Side-chain variants of a minibinder against a Pvc16 N-terminal domain-containing protein

This site on the Pvc16 N-terminal domain-containing protein from Actinomycetes poses a problem of mixed chemistry. A phenylalanine lies on a helix among acidic and amide side chains, beside a loop with accessible backbone groups, so a binder must cover nonpolar surface while accommodating its polar neighbours. All structures and binding outcomes described here were computed by a predictive model, not measured.

Target sequence: MASYQAIAAVAEAVKRLLEQSWVQTPDGLRPQFAVYNGAEFDSPMATGISVFVYQVTIDATQRTLPASGPGRRRPLPVDVALLLTAWAPSAASEHTLLGFAMRTLADHPVLSSGFLNAGTQGVFGADETVEVVAGQLSNDEIFQLWQALPGNLQLSVPYLAKVVRIESDVAPSGRPVLVREFDMAEGLQ

Starting design, a 67-residue minibinder: SWKNERQLAQLIESLRQPGLTEAQKQLYKRIFEKNYRFFEAAGPRASARERRLVREAGRLVREVMNS

Co-folded model of the target and the binder:
């Protein structure tokens, strides 16, 4: 299970994956890679890719997840929605950068714990991974997002980092409890 | 320029949908107004096609808001 720093670590890991995967092109593109907050869209980079966390949601399908082990509290499962935006002076360069980003994430859809922990040690457990998949935003949702951000509409693609499980800071409150079919046992007394 | 032109064309298609809700109308109006500032800033560098698309989008926004 991951510490509460997990959301930041996922965003940084995606940025790092793109940064480390970039191979210099013959046309000399030198992209920057950065994690953005909303205000940074007011003065964006000239050439490169920004990674922006635009939503974090609790995964409702896993609200009954069991504790991660004996005596532990139930983890908090979240999905981290990411928007990757290409910045460049020309259309061709924006298309090249976005194509690179999409290909890189398609080729490396699973972030290892070593990669996730590279910026801050111990955020994710040694065997934990995070899968990054294509996100789903309608045209209206994309318009709503960009209406809230400074600047004009930019070429972007959404992604989703699935099922980031955030471990509780609270020490275990008691002994593990075995779940039983008490209805049957109670009725047979 | 294709950069603004594609986004404007997408906005125009959204404005032409039947049965727009009031929330959609306000959203498209706000998107048009926000991006109009960038069109104005481009001034004489805006292409002839971009100018046509901006005029069409503005016309559609007015129609939608008055319907």

The binder met the target with its first and second helices. Each design was compared with the working design, meaning the best so far, initially the starting sequence.

(1) Swapping binder Leu27 to Val was predicted to weaken binding. From the second helix, leucine had rested against target Asp140, Phe143 and Gln144. The variant could not be placed reliably, but the shorter valine may have fallen short of this surface.

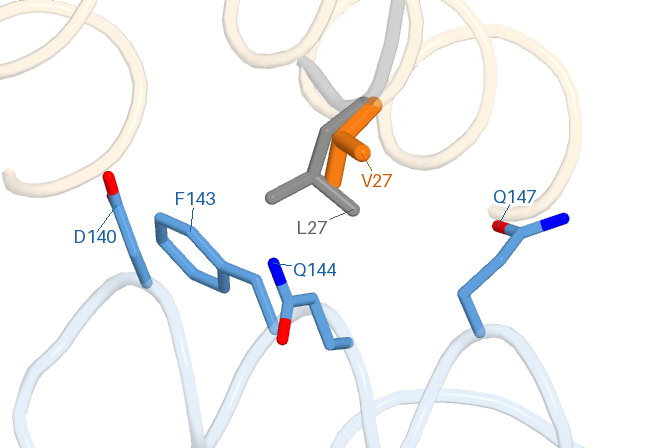
Leu27 to Val, overlaid on the earlier pose, with the old side chain gray, the new one orange, and target Asp140, Phe143, Gln144 and Gln147 blue. Dashes in these pictures mark polar contacts in a single prediction; the text counts only contacts that most of the models share.

(2) Changing binder Ile31 to Asn was expected to reduce affinity. Isoleucine, a turn beyond Leu27, had lain against target Phe143 and Gln147. No dependable complex emerged, although a polar amide is plausibly a poor cover for a phenyl ring.

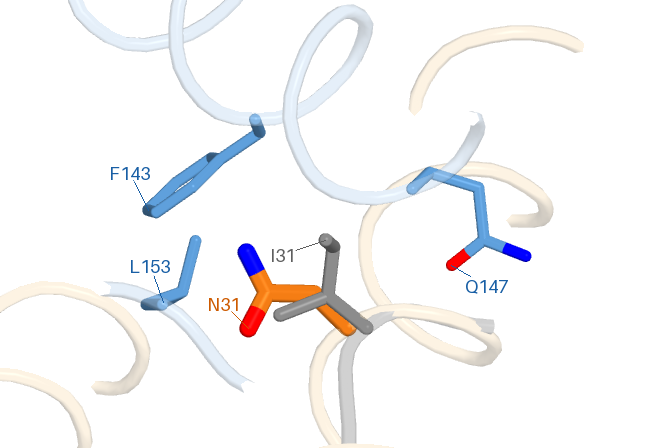
Ile31 to Asn on the earlier pose, with target Phe143, Gln147 and Leu153.

(3) With binder Leu27 to His, predicted binding was weaker. The variant's position was uncertain, but a flat, polar ring may not reproduce leucine's fit against target Asp140, Phe143 and Gln144. Together with valine, this suggested that both reach and nonpolar character mattered.

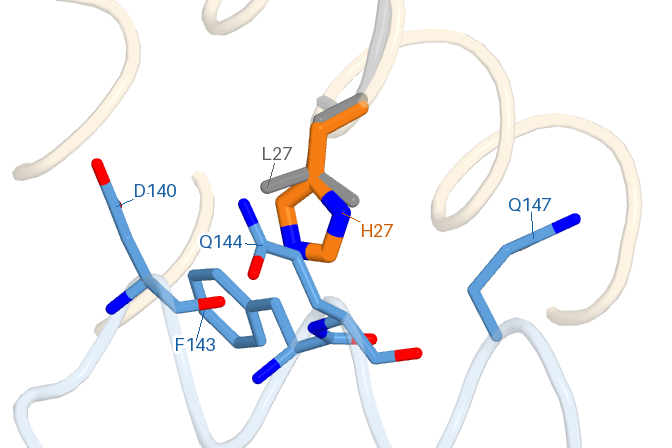
Leu27 to His on the earlier pose, with target Asp140, Phe143, Gln144 and Gln147.

(4) The swap of binder Arg30 to His was predicted to diminish binding. Arginine had leaned from the second helix onto target Gln147. Histidine is shorter and mostly uncharged, and without a trustworthy structure neither difference could be singled out.

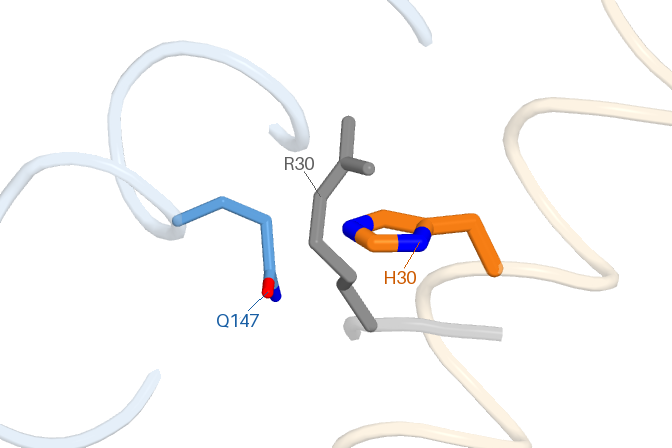
Arg30 to His beside target Gln147.

(5) Changing binder Trp2 to Ile left predicted binding about the same. Tryptophan, at the start of the first helix, had only grazed target Ala91, so there may have been little to lose. The variant's placement was unresolved, and Trp2 was retained.

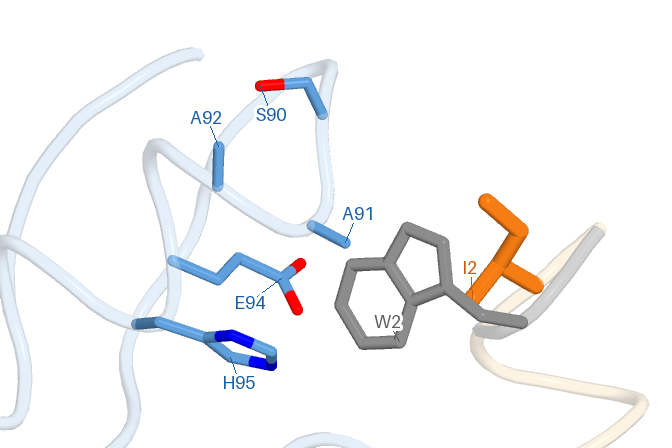
Trp2 to Ile on the earlier pose, with target Ser90, Ala91, Ala92, Glu94 and His95.

(6) Binder Gln24 to Glu was expected to reduce affinity. This second-helix glutamine had formed a hydrogen bond with target Asp140. Glutamate has a similar shape but lacks the amide donor and would probably repel the aspartate, though no reliable model showed this.

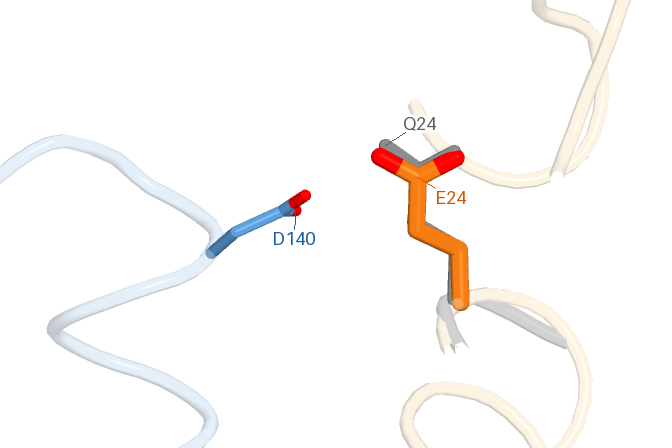
Gln24 to Glu on the earlier pose, with target Asp140.

(7) After the swap of binder Tyr28 to Asn, predicted binding was weaker. The second-helix tyrosine had hydrogen-bonded to target Asp140 while pressing against both it and Phe143. The new contacts were uncertain, but asparagine seemed too small to do both jobs.

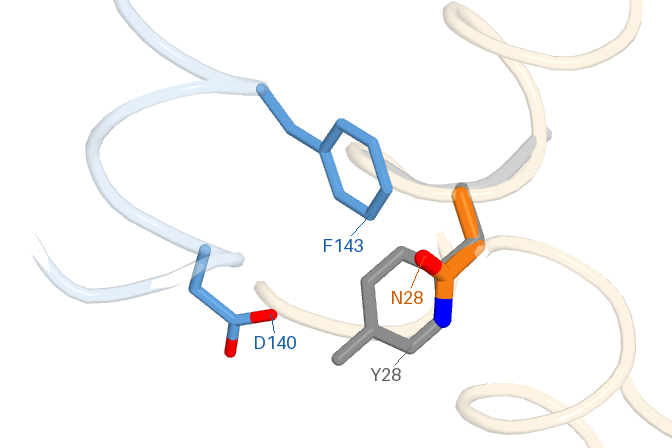
Tyr28 to Asn on the earlier pose, with target Asp140 and Phe143.

(8) Binder Arg30 to Leu was predicted to weaken binding. Whether leucine preserved the contact with target Gln147 could not be established. As with histidine, the loss of length or positive charge was a possible cause.

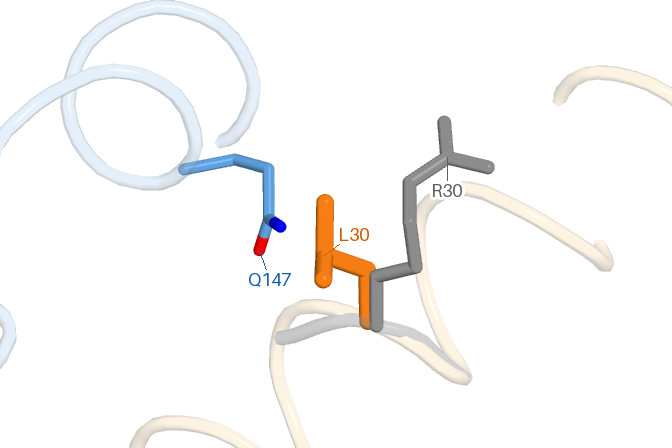
Arg30 to Leu on the earlier pose, with target Gln147.

(9) Swapping binder Gln10 to Met was predicted to strengthen binding. Glutamine, in the first helix, had touched target Asn139; methionine kept that contact and also reached Phe143, which probably suited its flexible, nonpolar chain. Elsewhere, binder Trp2 met target Ser90, binder Lys3 hydrogen-bonded to target Gln154, and binder Arg6 formed a salt bridge with target Glu94. Binder Lys3 and Asn35 lost their hydrogen bonds to the target backbone at Ala88 and Leu153, respectively, and binder Arg30 eased away from target Gln147. Met10 entered the working design.

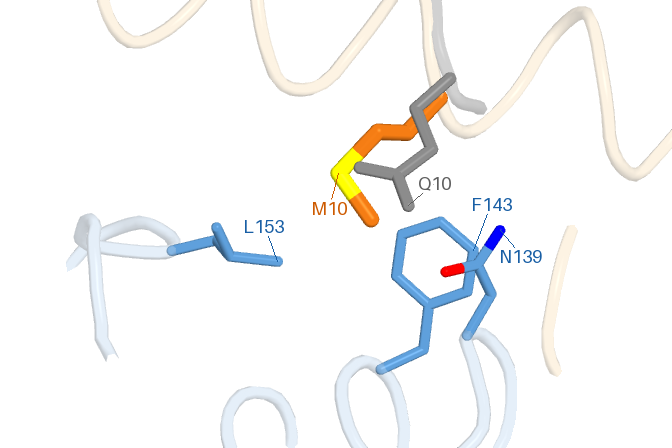
Gln10 to Met among target Asn139, Phe143 and Leu153.

(10) Changing binder Met10 to Trp was expected to reduce affinity greatly. Methionine had fitted against target Asn139 and Phe143, where a rigid indole may be too bulky. No convincing arrangement was obtained, and Met10 stayed.

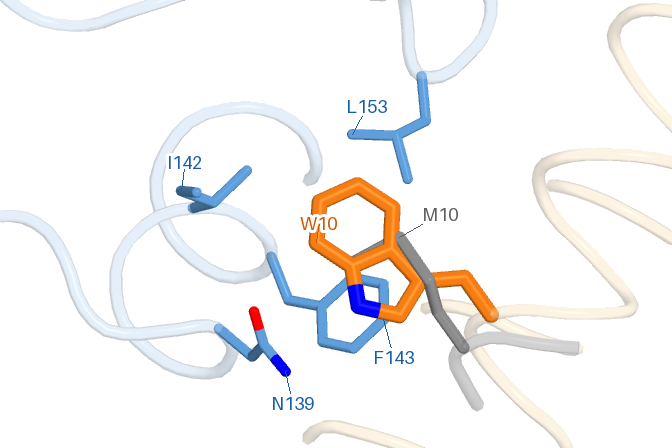
Met10 to Trp among target Asn139, Ile142, Phe143 and Leu153.

(11) With binder Arg30 to Tyr, predicted binding was much weaker. Arginine only brushed target Gln147 in the working design, and the variant had no dependable placement. The contacts did not explain so large an effect.

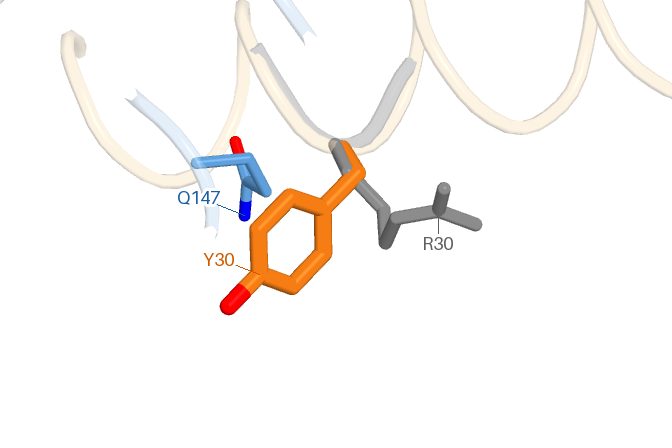
Arg30 to Tyr on the earlier pose, with target Gln147.

(12) Binder Tyr28 to Lys was predicted to diminish binding sharply. Lysine could in principle pair with target Asp140, but it lacks the ring that had lain against Asp140 and Phe143. That loss was a plausible cause, although the variant's geometry remained uncertain.

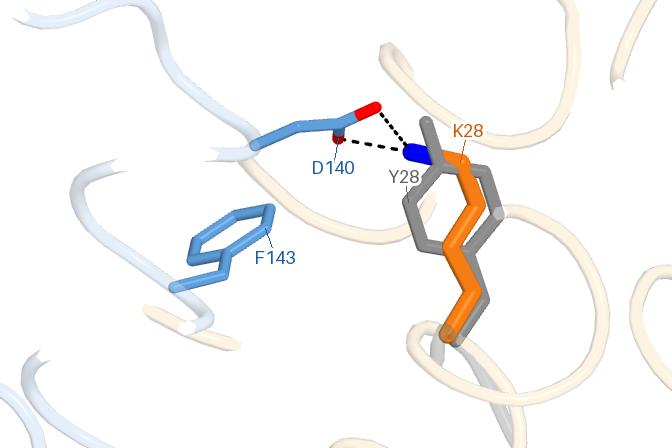
Tyr28 to Lys beside target Asp140 and Phe143.

(13) The swap of binder Tyr28 to Asp was predicted to weaken binding severely. No reliable complex resulted. Aspartate presumably gave up the contact with target Phe143 and set a like charge beside Asp140, tyrosine's former hydrogen-bond partner.

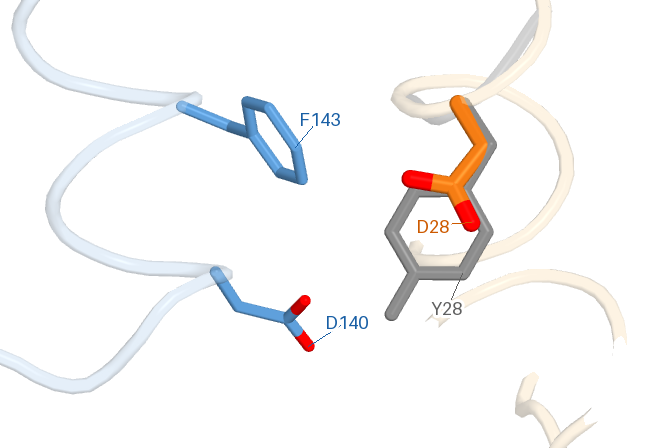
Tyr28 to Asp on the earlier pose, with target Asp140 and Phe143.

(14) Binder Lys3 to Arg was expected to leave affinity essentially unchanged. From the first helix, either residue formed a salt bridge with target Glu94 and a hydrogen bond with Gln154. Arginine also lay against Gln154 and bonded to the Ala88 backbone without evident benefit, suggesting that the shared interactions sufficed. Lys3 was kept.

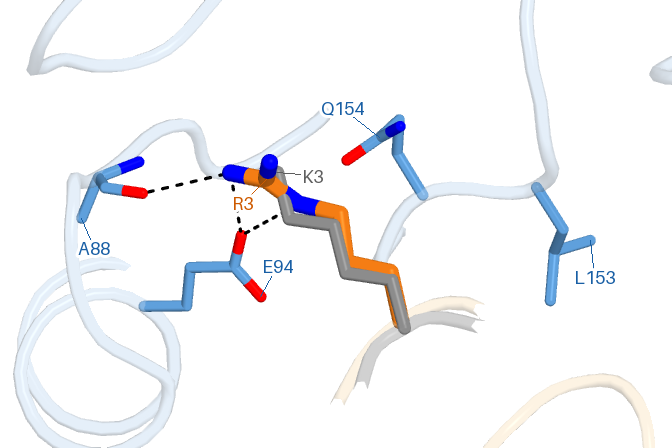
Lys3 to Arg among target Ala88, Glu94, Leu153 and Gln154.

(15) Changing binder Ile31 to Val was predicted to boost binding greatly. Valine kept isoleucine's contacts with target Phe143 and Gln147, while binder Lys34 ceased to rest against target Gly151, so the contacts alone did not explain the gain. Being one carbon smaller yet, unlike asparagine, still nonpolar, valine may have let the helix seat more comfortably. Val31 joined Met10 in the working design.

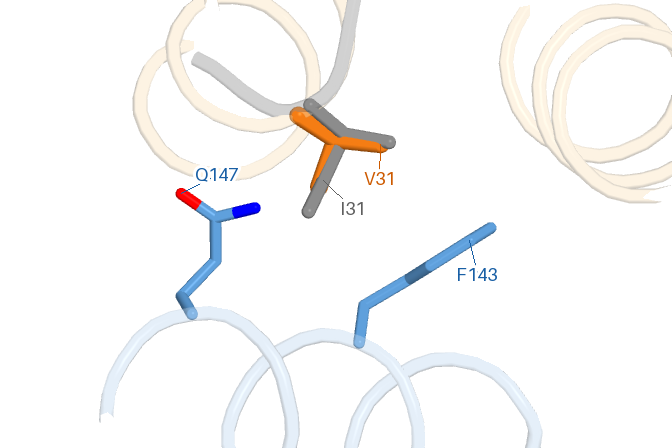
Ile31 to Val beside target Phe143 and Gln147.

(16) Binder Gln7 to Thr was expected to enhance affinity. The first-helix glutamine had touched target Asn152 and Leu153, hydrogen-bonding to the former and to the backbone of the latter. Threonine kept only the packing against Leu153, and binder Arg6 gained contact with target Leu155. Glutamine's bonds may not have repaid the cost of ordering and dehydrating a long polar chain. Thr7 was carried forward.

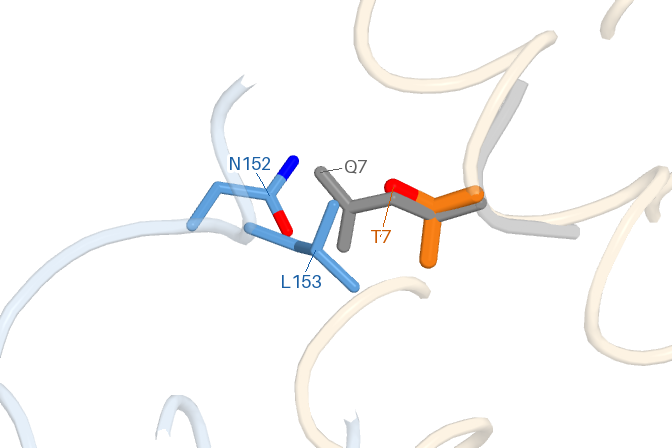
Gln7 to Thr beside target Asn152 and Leu153.

(17) When binder Arg30 to Tyr was applied to this working design, predicted binding was again much weaker. Arginine still made only glancing contact with target Gln147, and the variant could not be positioned with confidence. A role in overall charge or helix stability was possible but unproven.

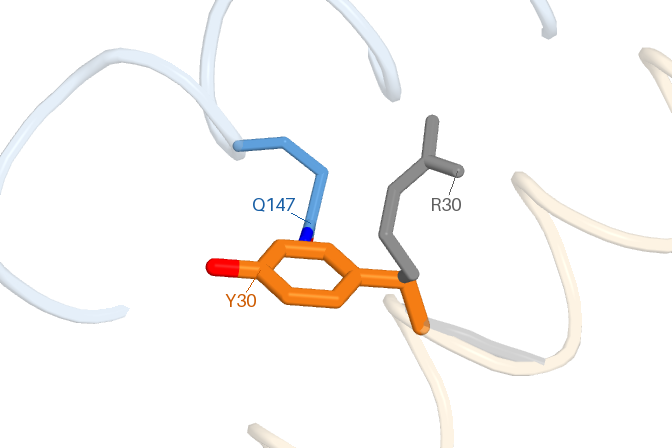
Arg30 to Tyr overlaid on the earlier pose, near target Gln147.

(18) Binder Tyr28 to Lys, in the same working design, was expected to reduce affinity greatly. Lysine formed a salt bridge with target Asp140 in place of tyrosine's hydrogen bond and its packing against Asp140 and Phe143. Binder Ser14 also came against target Phe143. Neither new contact appeared to compensate for the ring, and Tyr28 stayed.

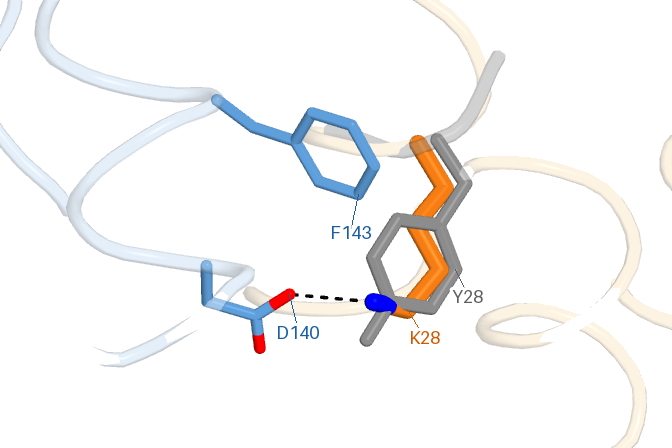
Tyr28 to Lys near target Asp140 and Phe143.

The best design overall was design 16, which combined Gln10 to Met, Ile31 to Val and Gln7 to Thr. Its predicted binding was much stronger than that of the starting design, and its interface was modelled with confidence.

Final sequence: SWKNERTLAMLIESLRQPGLTEAQKQLYKRVFEKNYRFFEAAGPRASARERRLVREAGRLVREVMNS

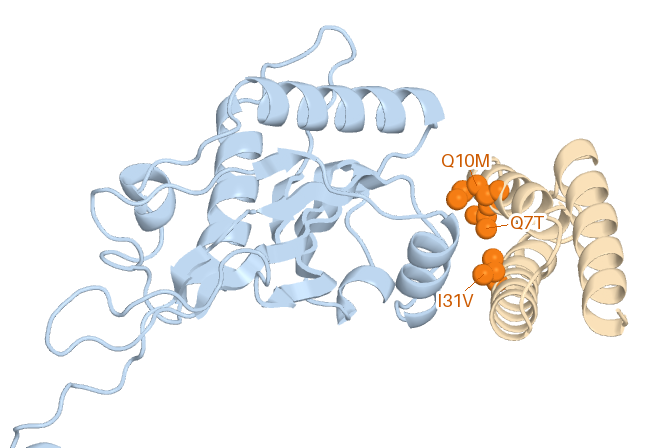
The final complex, with the target pale blue, the binder pale orange, and side chains that differ from the start as orange spheres.

The predictions favoured a binder that surrounded target Phe143 with closely sized, largely nonpolar side chains: flexible Met10, Leu27, compact Val31 and aromatic Tyr28. At target Asp140, they favoured the neutral hydrogen-bond donors of binder Gln24 and Tyr28, and against target Leu153, the small binder Thr7. Lysine and arginine served about equally at binder position 3, opposite target Glu94, while arginine was preferred at position 30 for reasons the contacts left open. Binder Lys34 bonded to the target backbone at Trp146, Leu149 and Gly151, and binder Phe38 covered target Gly151 and Asn152, but neither was varied.

On the binder, the predictions argued against acidic residues facing target Asp140, shorter or more polar residues at position 27, an amide at 31 and a bulky ring at 10. They also disfavoured giving up the tyrosine ring at 28, even in exchange for a salt bridge.